The surface that the binder covers on UDP-N-acetyl-D-mannosaminuronic acid transferase is built from several helices and their neighbouring loops, and it mixes aromatic, aliphatic and charged side chains. The binder is a 71-residue miniprotein with a helix and four strands. Every structure and binding outcome here comes from computation, not measurement.

Target sequence: MTALKTTETIPLYTIRGLPIHGFRNMGTFVDYLFAGERVETGTLVAINAEKVLTAEKEVALRTLLDRAEYKYADGISIVRSIRRKYPQADVTRIAGADLWEALMERAGKQETPVFLVGGKPDVLAQTEAKLRAQWDVNIVGSQDGYFTPEQRDALFERIRASGAQIVTVAMGSPRQEILMRDCRHHYPDALYMGIGGTYDVFTGHVKRAPLVWQNLGLEWLYRLLSQPSRIFRQLRLLKYVAYHYSGRL

Starting binder sequence: MKPSIEDVLEFIYDVFYDAFDPTSDSYYAAFFLTDDDGNDYFVPLRISLDGIEGDILYLEKDKWYFRRIRR

Predicted structure:
């Protein structure tokens, strides 16, 4: 059989009007993206409860999600919501950091050119070194996350001229989605993935919680009161829980 | 048909953990729940890359109880 075929139908499961791809596992997802002669083009977006509800309030995010070709379940809560709404669903959690690592491993094997954007300069450099050492990834360019707005157009041209087929952006939401949208207008022929803090996780630049929680009862109050925006986030997340149990997802 | 308080708490933990930014230090939250029998629960949480740690303090028939949760 010589046909390069993407006729496989991937189920779409709708949560609050957002269609989410129901991949059975990580390997199936990566195989799907690499099934042709080159990696698919488009935008990969991780879906969790917060994005679902934020998209109902923020038109810019809703537009970005509507245009994204690959929305995947990046959370146990989304998988549980899908299974509650669709009891026969064969879907797994696809963690974005794990997906990124799987994409980098496959890209190394297939010599797929990759451009890395975001992170602190030292974290990005360590990410590049680790990717080359571990999977021989063809990194055709990189840019830390500390560029000015005036430098964005030059960055987009660097990405286009590099011929990158995968562009990963580690700048946090919504900044990474906005950058990907704007870069994609300039250079649509790549797979774009927003990955948040994945470079930090990959290189071990993450904070570990202390094992001692003797003062938990007072520390939580101090932090909650000192950052009022966290209260609105908690209420938003609890709204998702209410939708889940009331069958309004 | 009605979920247990434990099922609801597990789902709340999943929703909050899924929203956790792995580049953050830690995320702290607290919430209050009341079940159908009138029992009140106070649940302070800490969320990190190591998982979710929390305590459930609940009031049942004017007595306070304590249970530690780690996932």
């Amino acid at each position: 059989m010589t046909a390069l075929k993407t006729t496989e139908t991937i189920p779409l499961y709708t949560i609050r009007g957002l269609p989410i791809h129901g991949f059975r596992n990580m390997g199936t997802f990566v195989d799907y993206l690499f099934a042709g002669e080159r990696v698919e083009t488009g935008t990969l977006v991780a879906i969790n409860a917060e994005k679902v509800l934020t998209a109902e309030k923020e038109v810019a995010l809703r537009t970005l999600l509507d245009r994204a070709e690959y929305k995947y379940a990046d959370g146990i809560s989304i998988v549980r919501s899908i299974r509650r709404k669709y009891p026969q669903a064969d879907v797994t959690r696809i963690a974005g950091a794990d997906l990124w690592e799987a994409l980098m491993e496959r890209a190394g094997k297939q010599e797929t050119p990759v451009f890395l954007v975001g992170g602190k300069p030292d974290v990005l450099a360590q990410t590049e070194a680790k990717l080359r050492a571990q999977w021989d990834v063809n990194i055709v360019g990189s840019q830390d996350g500390y560029f000015t707005p005036e430098q964005r157009d030059a960055l987009f041209e660097r990405i286009r001229a590099s011929g990158a087929q995968i562009v990963t952006v580690a700048m946090g939401s919504p900044r990474q989605e906005i950058l990907m949208r704007d870069c994609r207008h300039h250079y649509p022929d790549a797979l774009y993935m927003g990955i948040g803090g994945t470079y930090d996780v990959f290189t071990g630049h993450v904070k570990r919680a202390p094992l001692v929680w003797q003062n938990l009862g007072l520390e939580w109050l101090y932090r909650l009161l000192s950052q009022p925006s966290r209260i609105f986030r908690q209420l938003r997340l609890l709204k998702y829980v209410a939708y889940h149990y009331s069958g309004r997802l | 048909m009605k979920p247990s308080i434990e099922d609801v708490l597990e789902f709340i933990y999943d929703v909050f953990y899924d929203a956790f930014d792995p580049t953050s230090d830690s995320y702290y939250a607290a919430f209050f729940l009341t079940d159908d029998d009138g029992n009140d629960y106070f649940v302070p949480l800490r969320i990190s890359l190591d998982g979710i740690e929390g305590d459930i303090l609940y009031l049942e028939k004017d007595k306070w109880y304590f249970r530690r949760i780690r996932r």

Each candidate is made from, and compared with, the working design, meaning the best one so far. Replacements are always in the binder.

In the computational screen, leucine in place of both Glu53 and Asp55 is predicted to weaken binding. Two acids on the third strand become hydrophobic, but neither this candidate nor the starting design can be placed reliably on the target, so no contact explains the loss. The acids stay.

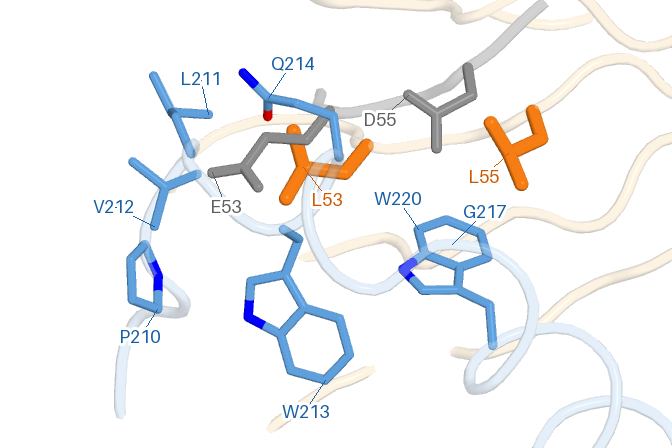
Leucine in place of Glu53 and Asp55 near target Trp213 and Gln214, with old side chains gray, new ones orange and target residues blue. Only one of the repeated predictions is pictured each time, with dashes for its possible hydrogen bonds; the text follows the consensus of the predictions, so the two can differ.

Predicted affinity with isoleucine in place of Pro3, asparagine in place of Val15, tyrosine in place of Asp18 and methionine in place of Tyr28 turns out lower. The changes span a loop, the helix and the first strand. With the binding geometry uncertain, none can be singled out, and all are discarded.

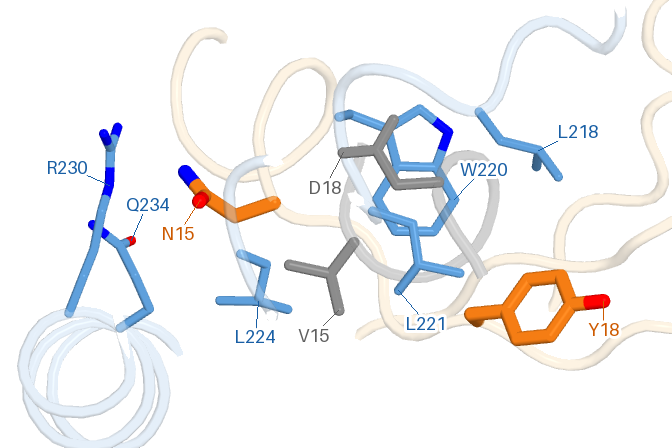
Tyrosine in place of Asp18 and asparagine in place of Val15 near target Trp220 and Gln234, with the old binder laid onto the new pose.

Once glutamine stands in place of Asp50, the modelled interaction stays about as it was. Removing this loop's negative charge leaves the binder's position unresolved, and Asp50 is retained.

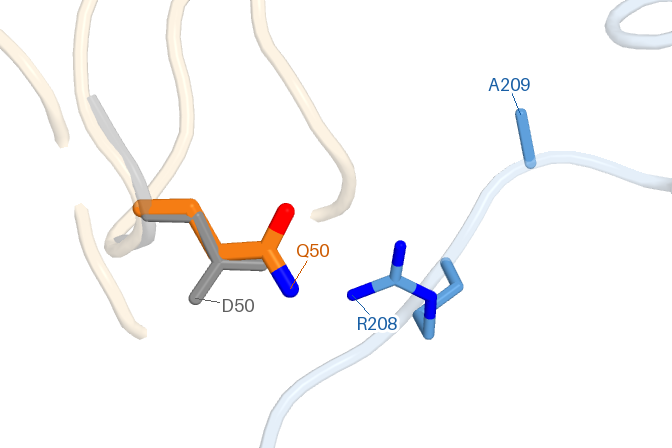
Glutamine in place of Asp50, with target Arg208 and Ala209.

Isoleucine in place of Phe42 is predicted to leave binding essentially unchanged. A beta-branched side chain generally suits a strand, here the second, but it brings no definite binding mode and is not adopted.

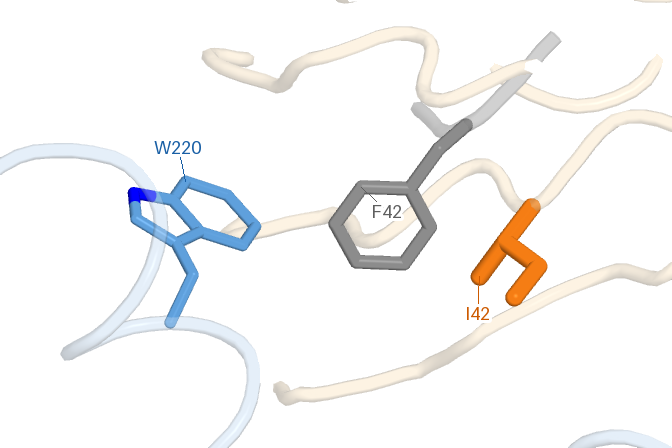
Isoleucine in place of Phe42, with target Trp220.

With glutamate in place of both Asp7 and Tyr27, leucine in place of Phe42 and arginine in place of Ile69, computed affinity turns out about the same. Changes in the helix and three strands still yield no trustworthy contacts. The set is dropped, although a neutral total says little about its parts.

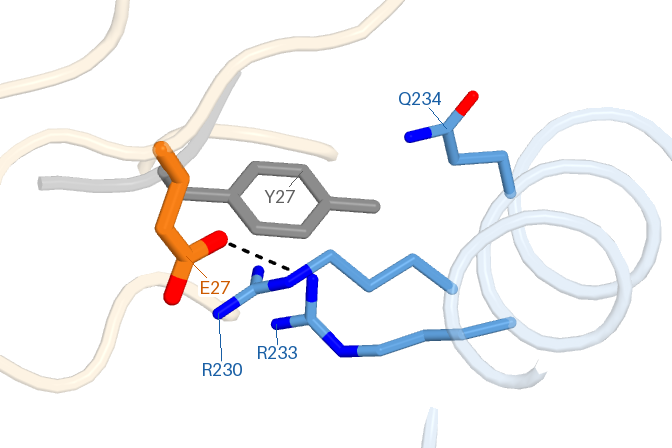
Glutamate in place of Tyr27, with target Arg230, Arg233 and Gln234.

Once tyrosine is put in place of Ala19, the predicted interaction is undermined. This helix position may lack room for a ring, though the geometry is too uncertain to show it. Alanine stays.

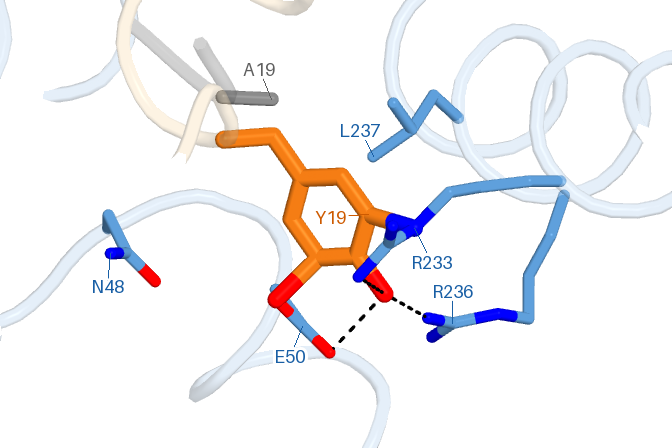
Tyrosine in place of Ala19, with target Asn48, Arg233 and Leu237.

Methionine in place of Val15 is predicted to weaken binding. A compact helix side chain becomes long and flexible, with no dependable contacts to account for the cost. Valine is kept.

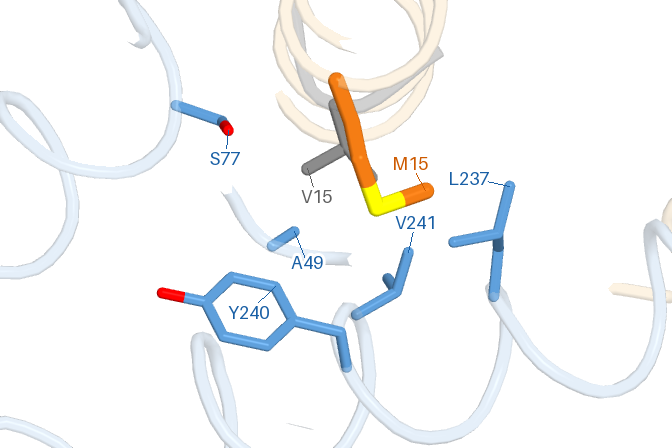
Methionine in place of Val15, with target Leu237, Tyr240 and Val241.

Expected affinity with tyrosine in place of Asp14 turns out little changed. Trading an acid for an aromatic ring on the helix does not settle where the binder sits, and Asp14 remains.

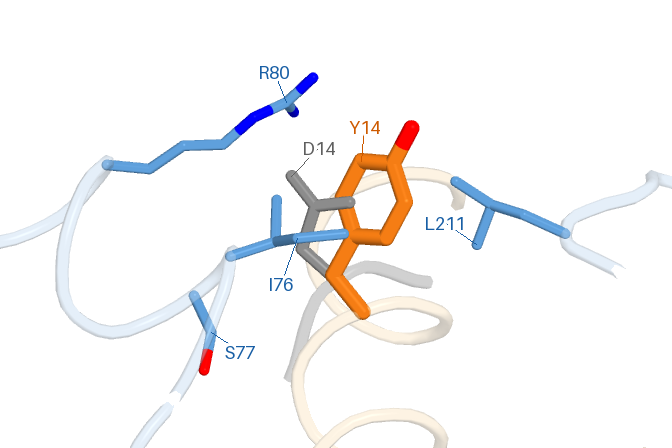
Tyrosine in place of Asp14, with target Ile76, Ser77 and Arg80.

Once methionine stands in place of Asp50, the modelled interaction weakens, and the candidate is dropped. Glutamine removes the same charge without penalty, so this loop may prefer a polar residue. No reliable contacts are available to test that inference.

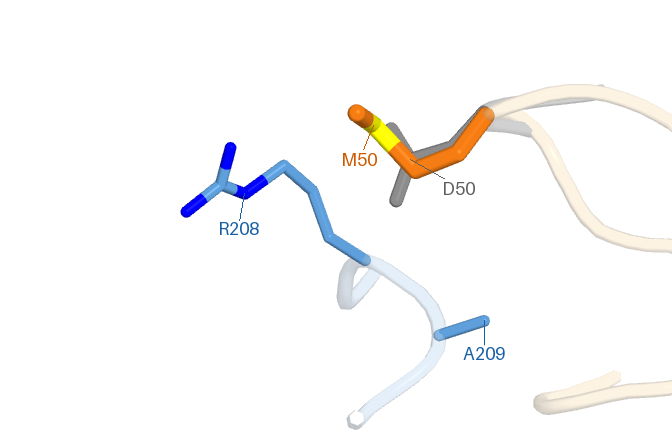
Methionine in place of Asp50, with target Arg208 and Ala209.

In the screen, glutamate in place of Tyr27, on its own, is predicted to strengthen binding greatly. The binder now takes a definite position, in which Glu27 on the first strand forms a salt bridge with target Arg233. Tyrosine offers no negative charge to that arginine, so the new pair plausibly anchors the strand. The same replacement brings no gain alongside the changes at positions 7, 42 and 69, which suggests that one or more of those cancels its benefit. This candidate becomes the working design.

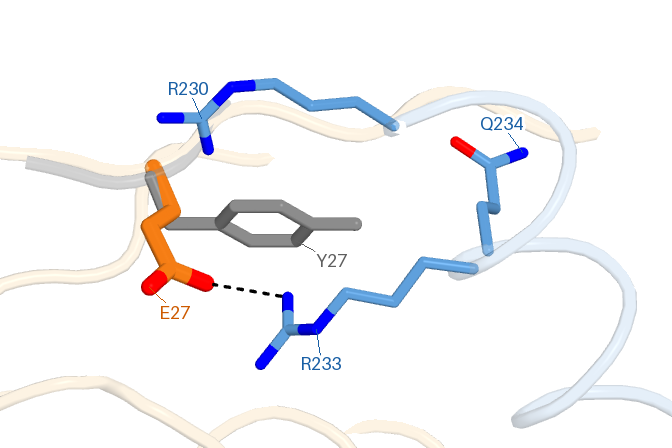
Glutamate in place of Tyr27, with target Arg230, Arg233 and Gln234.

Predicted affinity with aspartate in place of both Glu10 and Ser26, serine in place of Gly54 and lysine in place of Leu59 turns out higher. Loop residue Ser26 only grazes target Ala209, whereas Asp26 makes a backbone hydrogen bond to target Arg230. Helix position 10 brushes target Arg80 before and after. On the third strand, position 54 loses a faint contact with target Trp213, and position 59 stays out of the interface.

Nearby, binder Asp25 gains a salt bridge with target Lys207, Glu27 gains a hydrogen bond to target Gln234, and a backbone bond to that glutamine passes from binder Ala30 to Tyr28. This richer polar network may explain the gain, but no single replacement can be credited. All four are carried forward.

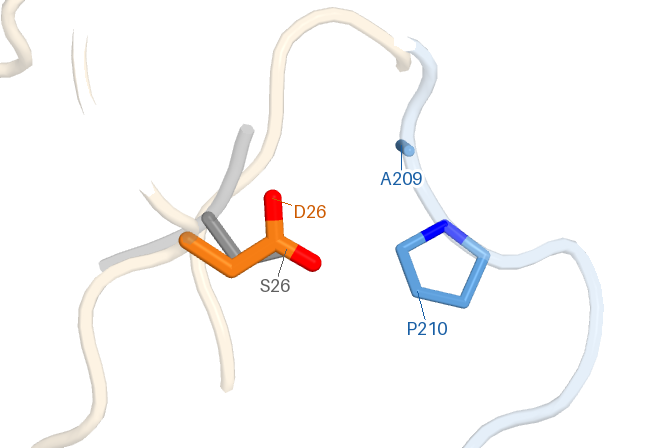
Aspartate in place of Ser26, with target Ala209 and Pro210.

Once phenylalanine is put in place of Tyr28, the computed interaction is preserved as in the working design. Either first-strand residue rests against target Trp220 and Arg223 and keeps the backbone bond to Gln234, while phenylalanine exchanges target Leu224 for Val212. The hydroxyl appears dispensable, but removing it gains nothing, so tyrosine stays.

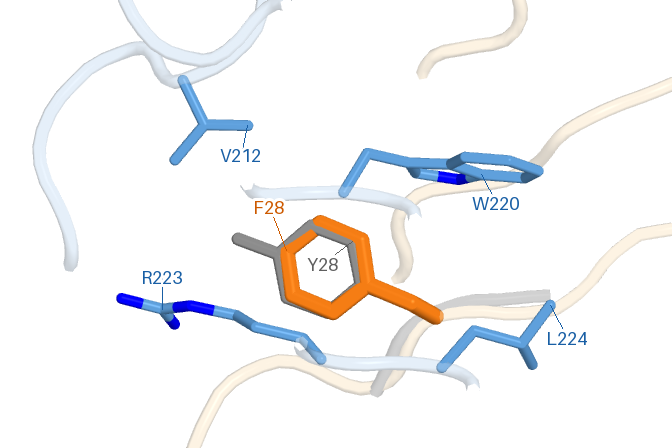
Phenylalanine in place of Tyr28, with target Val212, Trp220, Arg223 and Leu224.

Glycine in place of Asp25 is predicted to weaken binding, though with some doubt. The loop loses its salt bridge with target Lys207 and scarcely reaches that residue. Binder Glu27 and Tyr28 also lose their hydrogen bonds to target Gln234, while Ala30 regains its own. Lost charge and added flexibility could both contribute, and aspartate is retained.

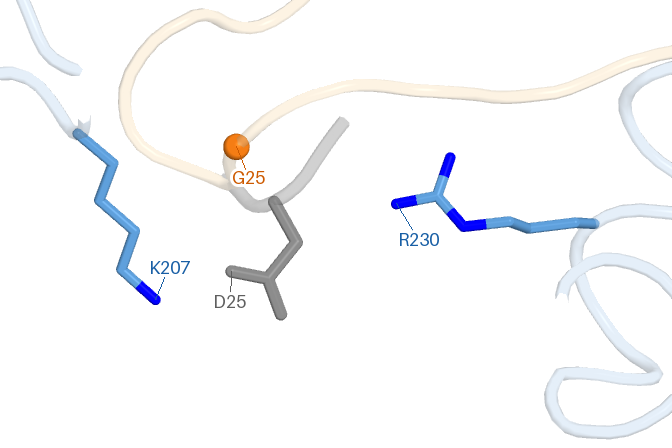
Glycine in place of Asp25, with target Lys207 and Arg230.

Modelled affinity with alanine in place of Ile12 and phenylalanine in place of Tyr28 turns out far lower. From the helix, Ile12 nestles against target Leu238 and Val241, whereas alanine only skims Val241. Phe28 still meets target Trp220 and Arg223. Because phenylalanine alone is neutral, the likely cause is the loss of hydrophobic bulk at position 12. Neither replacement is kept.

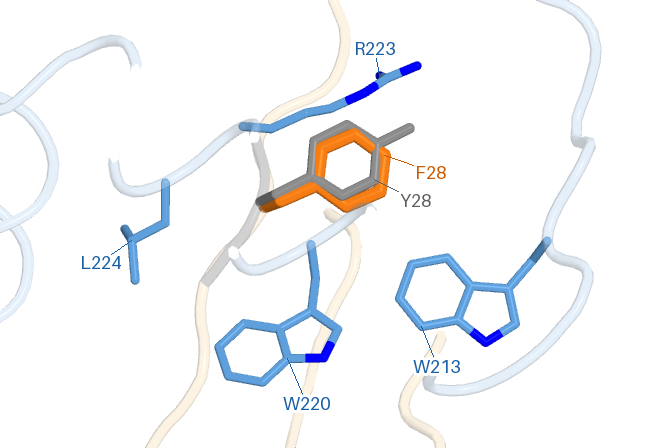
Phenylalanine in place of Tyr28, with target Trp213, Trp220 and Arg223.

Once asparagine stands in place of Phe16, the predicted interaction is severely undermined. Phe16, a helical turn beyond Ile12, lies against target Gln234, Leu237 and Leu238. With asparagine, the binder no longer has a well-defined position at all. A small polar amide is presumably a poor cover for those leucines, and phenylalanine stays.

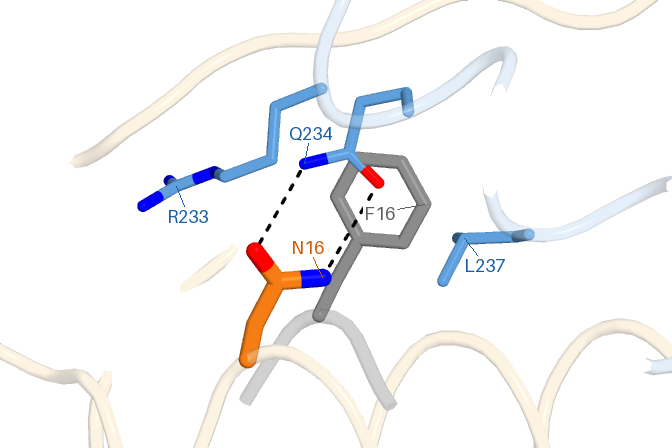
Asparagine in place of Phe16 near target Arg233, Gln234 and Leu237, with the old binder laid onto the new pose.

Tryptophan in place of Asp55 is predicted to leave binding about the same. This third-strand position gives up target Leu216 to lie against target Gln214 and hydrogen-bond to its backbone. Among other shifts, binder Ile12 loses target Leu238 and binder Phe42 moves off target Trp220. Gains and losses may cancel, and the working design stands.

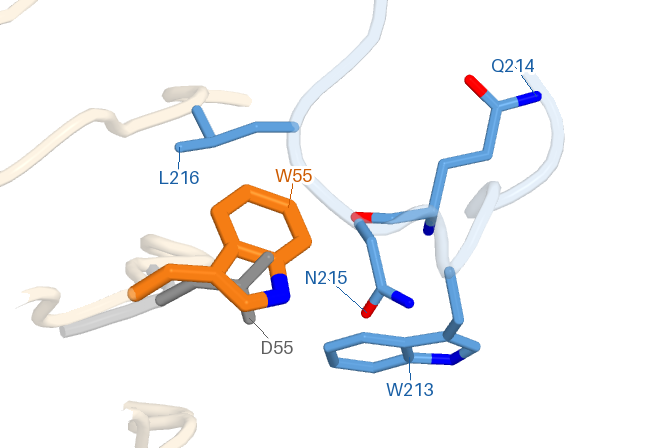
Tryptophan in place of Asp55, with target Trp213, Gln214 and Leu216.

Computed affinity with isoleucine in place of Asp40 turns out slightly higher. Neither residue makes a lasting contact with the target, so direct contacts do not explain the result. Isoleucine favors strand structure more than aspartate does and might steady the second strand. Elsewhere, binder Asp55 gains contact with target Trp213. The replacement joins the working design.

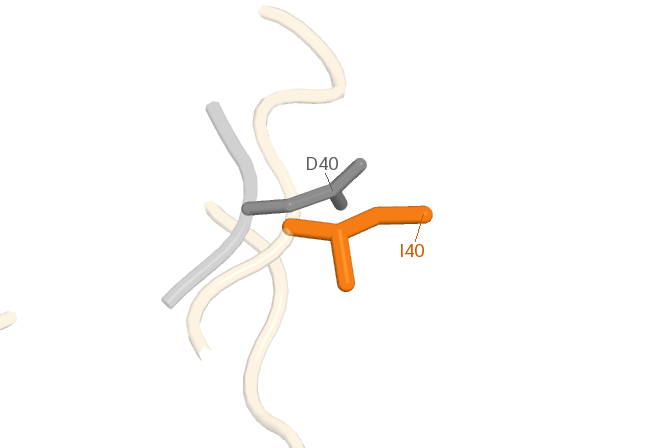
Isoleucine in place of Asp40, with no target residue close enough to draw.

Once arginine is put in place of Asp55 and tyrosine in place of Arg68, the predicted interaction is slightly strengthened. Where Asp55 simply leans on target Trp213, the longer arginine lies along both Trp213 and Gln214 and hydrogen-bonds to the Trp213 backbone. On the fourth strand, position 68 gives up target Trp213 for a glancing contact with Gln214, and binder Asp26 loses its bond to target Arg230. These trades may be why the gain is small. Both replacements are carried forward, their separate effects unknown.

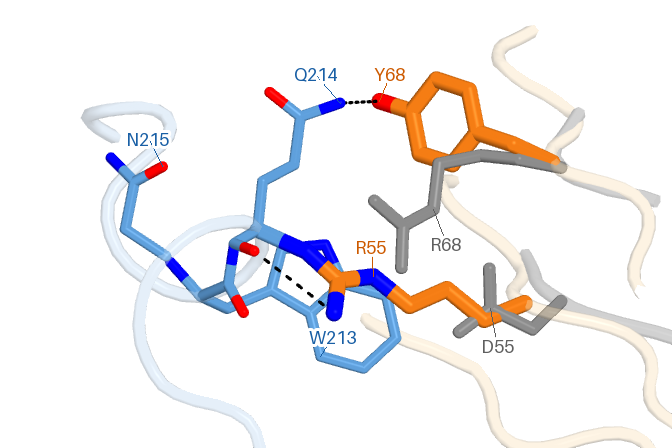
Arginine in place of Asp55 and tyrosine in place of Arg68, with target Trp213, Gln214 and Asn215.

Methionine in place of Ile12, glutamate in place of Asp14, tryptophan in place of Pro44 and leucine in place of Arg55 are together predicted to weaken binding greatly. Much persists: Met12 meets target Leu238 and Val241, Glu14 keeps the salt bridge with target Arg80, and Trp44 on the second strand still touches target Trp220. Leucine, however, cannot make arginine's hydrogen bond to target Trp213. Binder Glu27, Tyr28 and Phe42 also lose their links to target Gln234, Leu224 and Trp220 respectively, although new hydrogen bonds form to target Arg230. The reshaped side chains may shift the overall fit, but none can be blamed alone, and all are discarded.

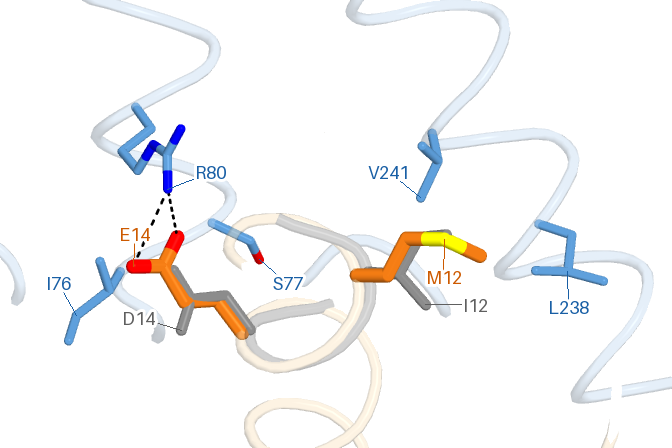
Glutamate in place of Asp14 and methionine in place of Ile12, with target Arg80, Leu238 and Val241.

The best design overall therefore carries Asp10, Asp26, Glu27, Ile40, Ser54, Arg55, Lys59 and Tyr68. It is predicted to bind far better than the starting design, and its interface is modelled with moderate confidence.

Final binder sequence: MKPSIEDVLDFIYDVFYDAFDPTSDDEYAAFFLTDDDGNIYFVPLRISLDGIESRILYKEKDKWYFRYIRR

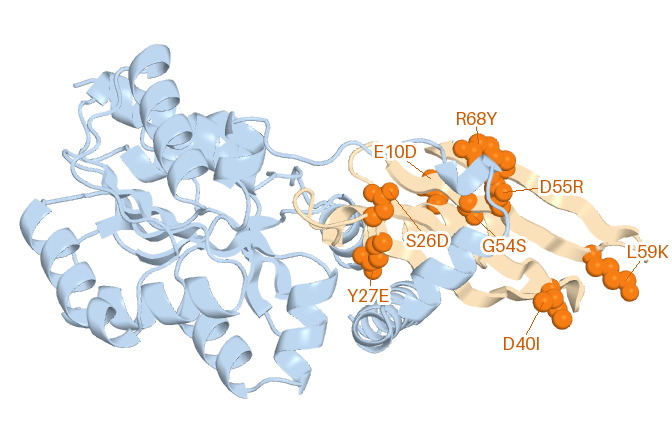
The whole final complex, with the target pale blue, the binder pale orange and side chains that differ from the start as orange spheres.

For this target, the predictions favor a binder helix with a well-fitted hydrophobic face. Binder Phe11, Ile12, Val15 and Phe16 together cover target Leu237, Leu238, Tyr240 and Val241, with the clearest support for aliphatic bulk at position 12 and a large nonpolar side chain at 16. Around that face, they favor acids opposite the target's basic residues, above all Glu27 against Arg233 and probably Asp25 against Lys207. In the final model, binder Asp10 and Asp14 also pair with target Arg80, and binder Asp50 with target Arg208.

On the strands, either tyrosine or phenylalanine at position 28 suits target Trp220 and Arg223, while Ile40 and the combination of Arg55 with Tyr68 add small predicted gains. The predictions argue against shrinking Ile12, making position 16 small and polar, placing methionine at 15 or 50 or tyrosine at 19, and turning positions 53 and 55 together into leucines.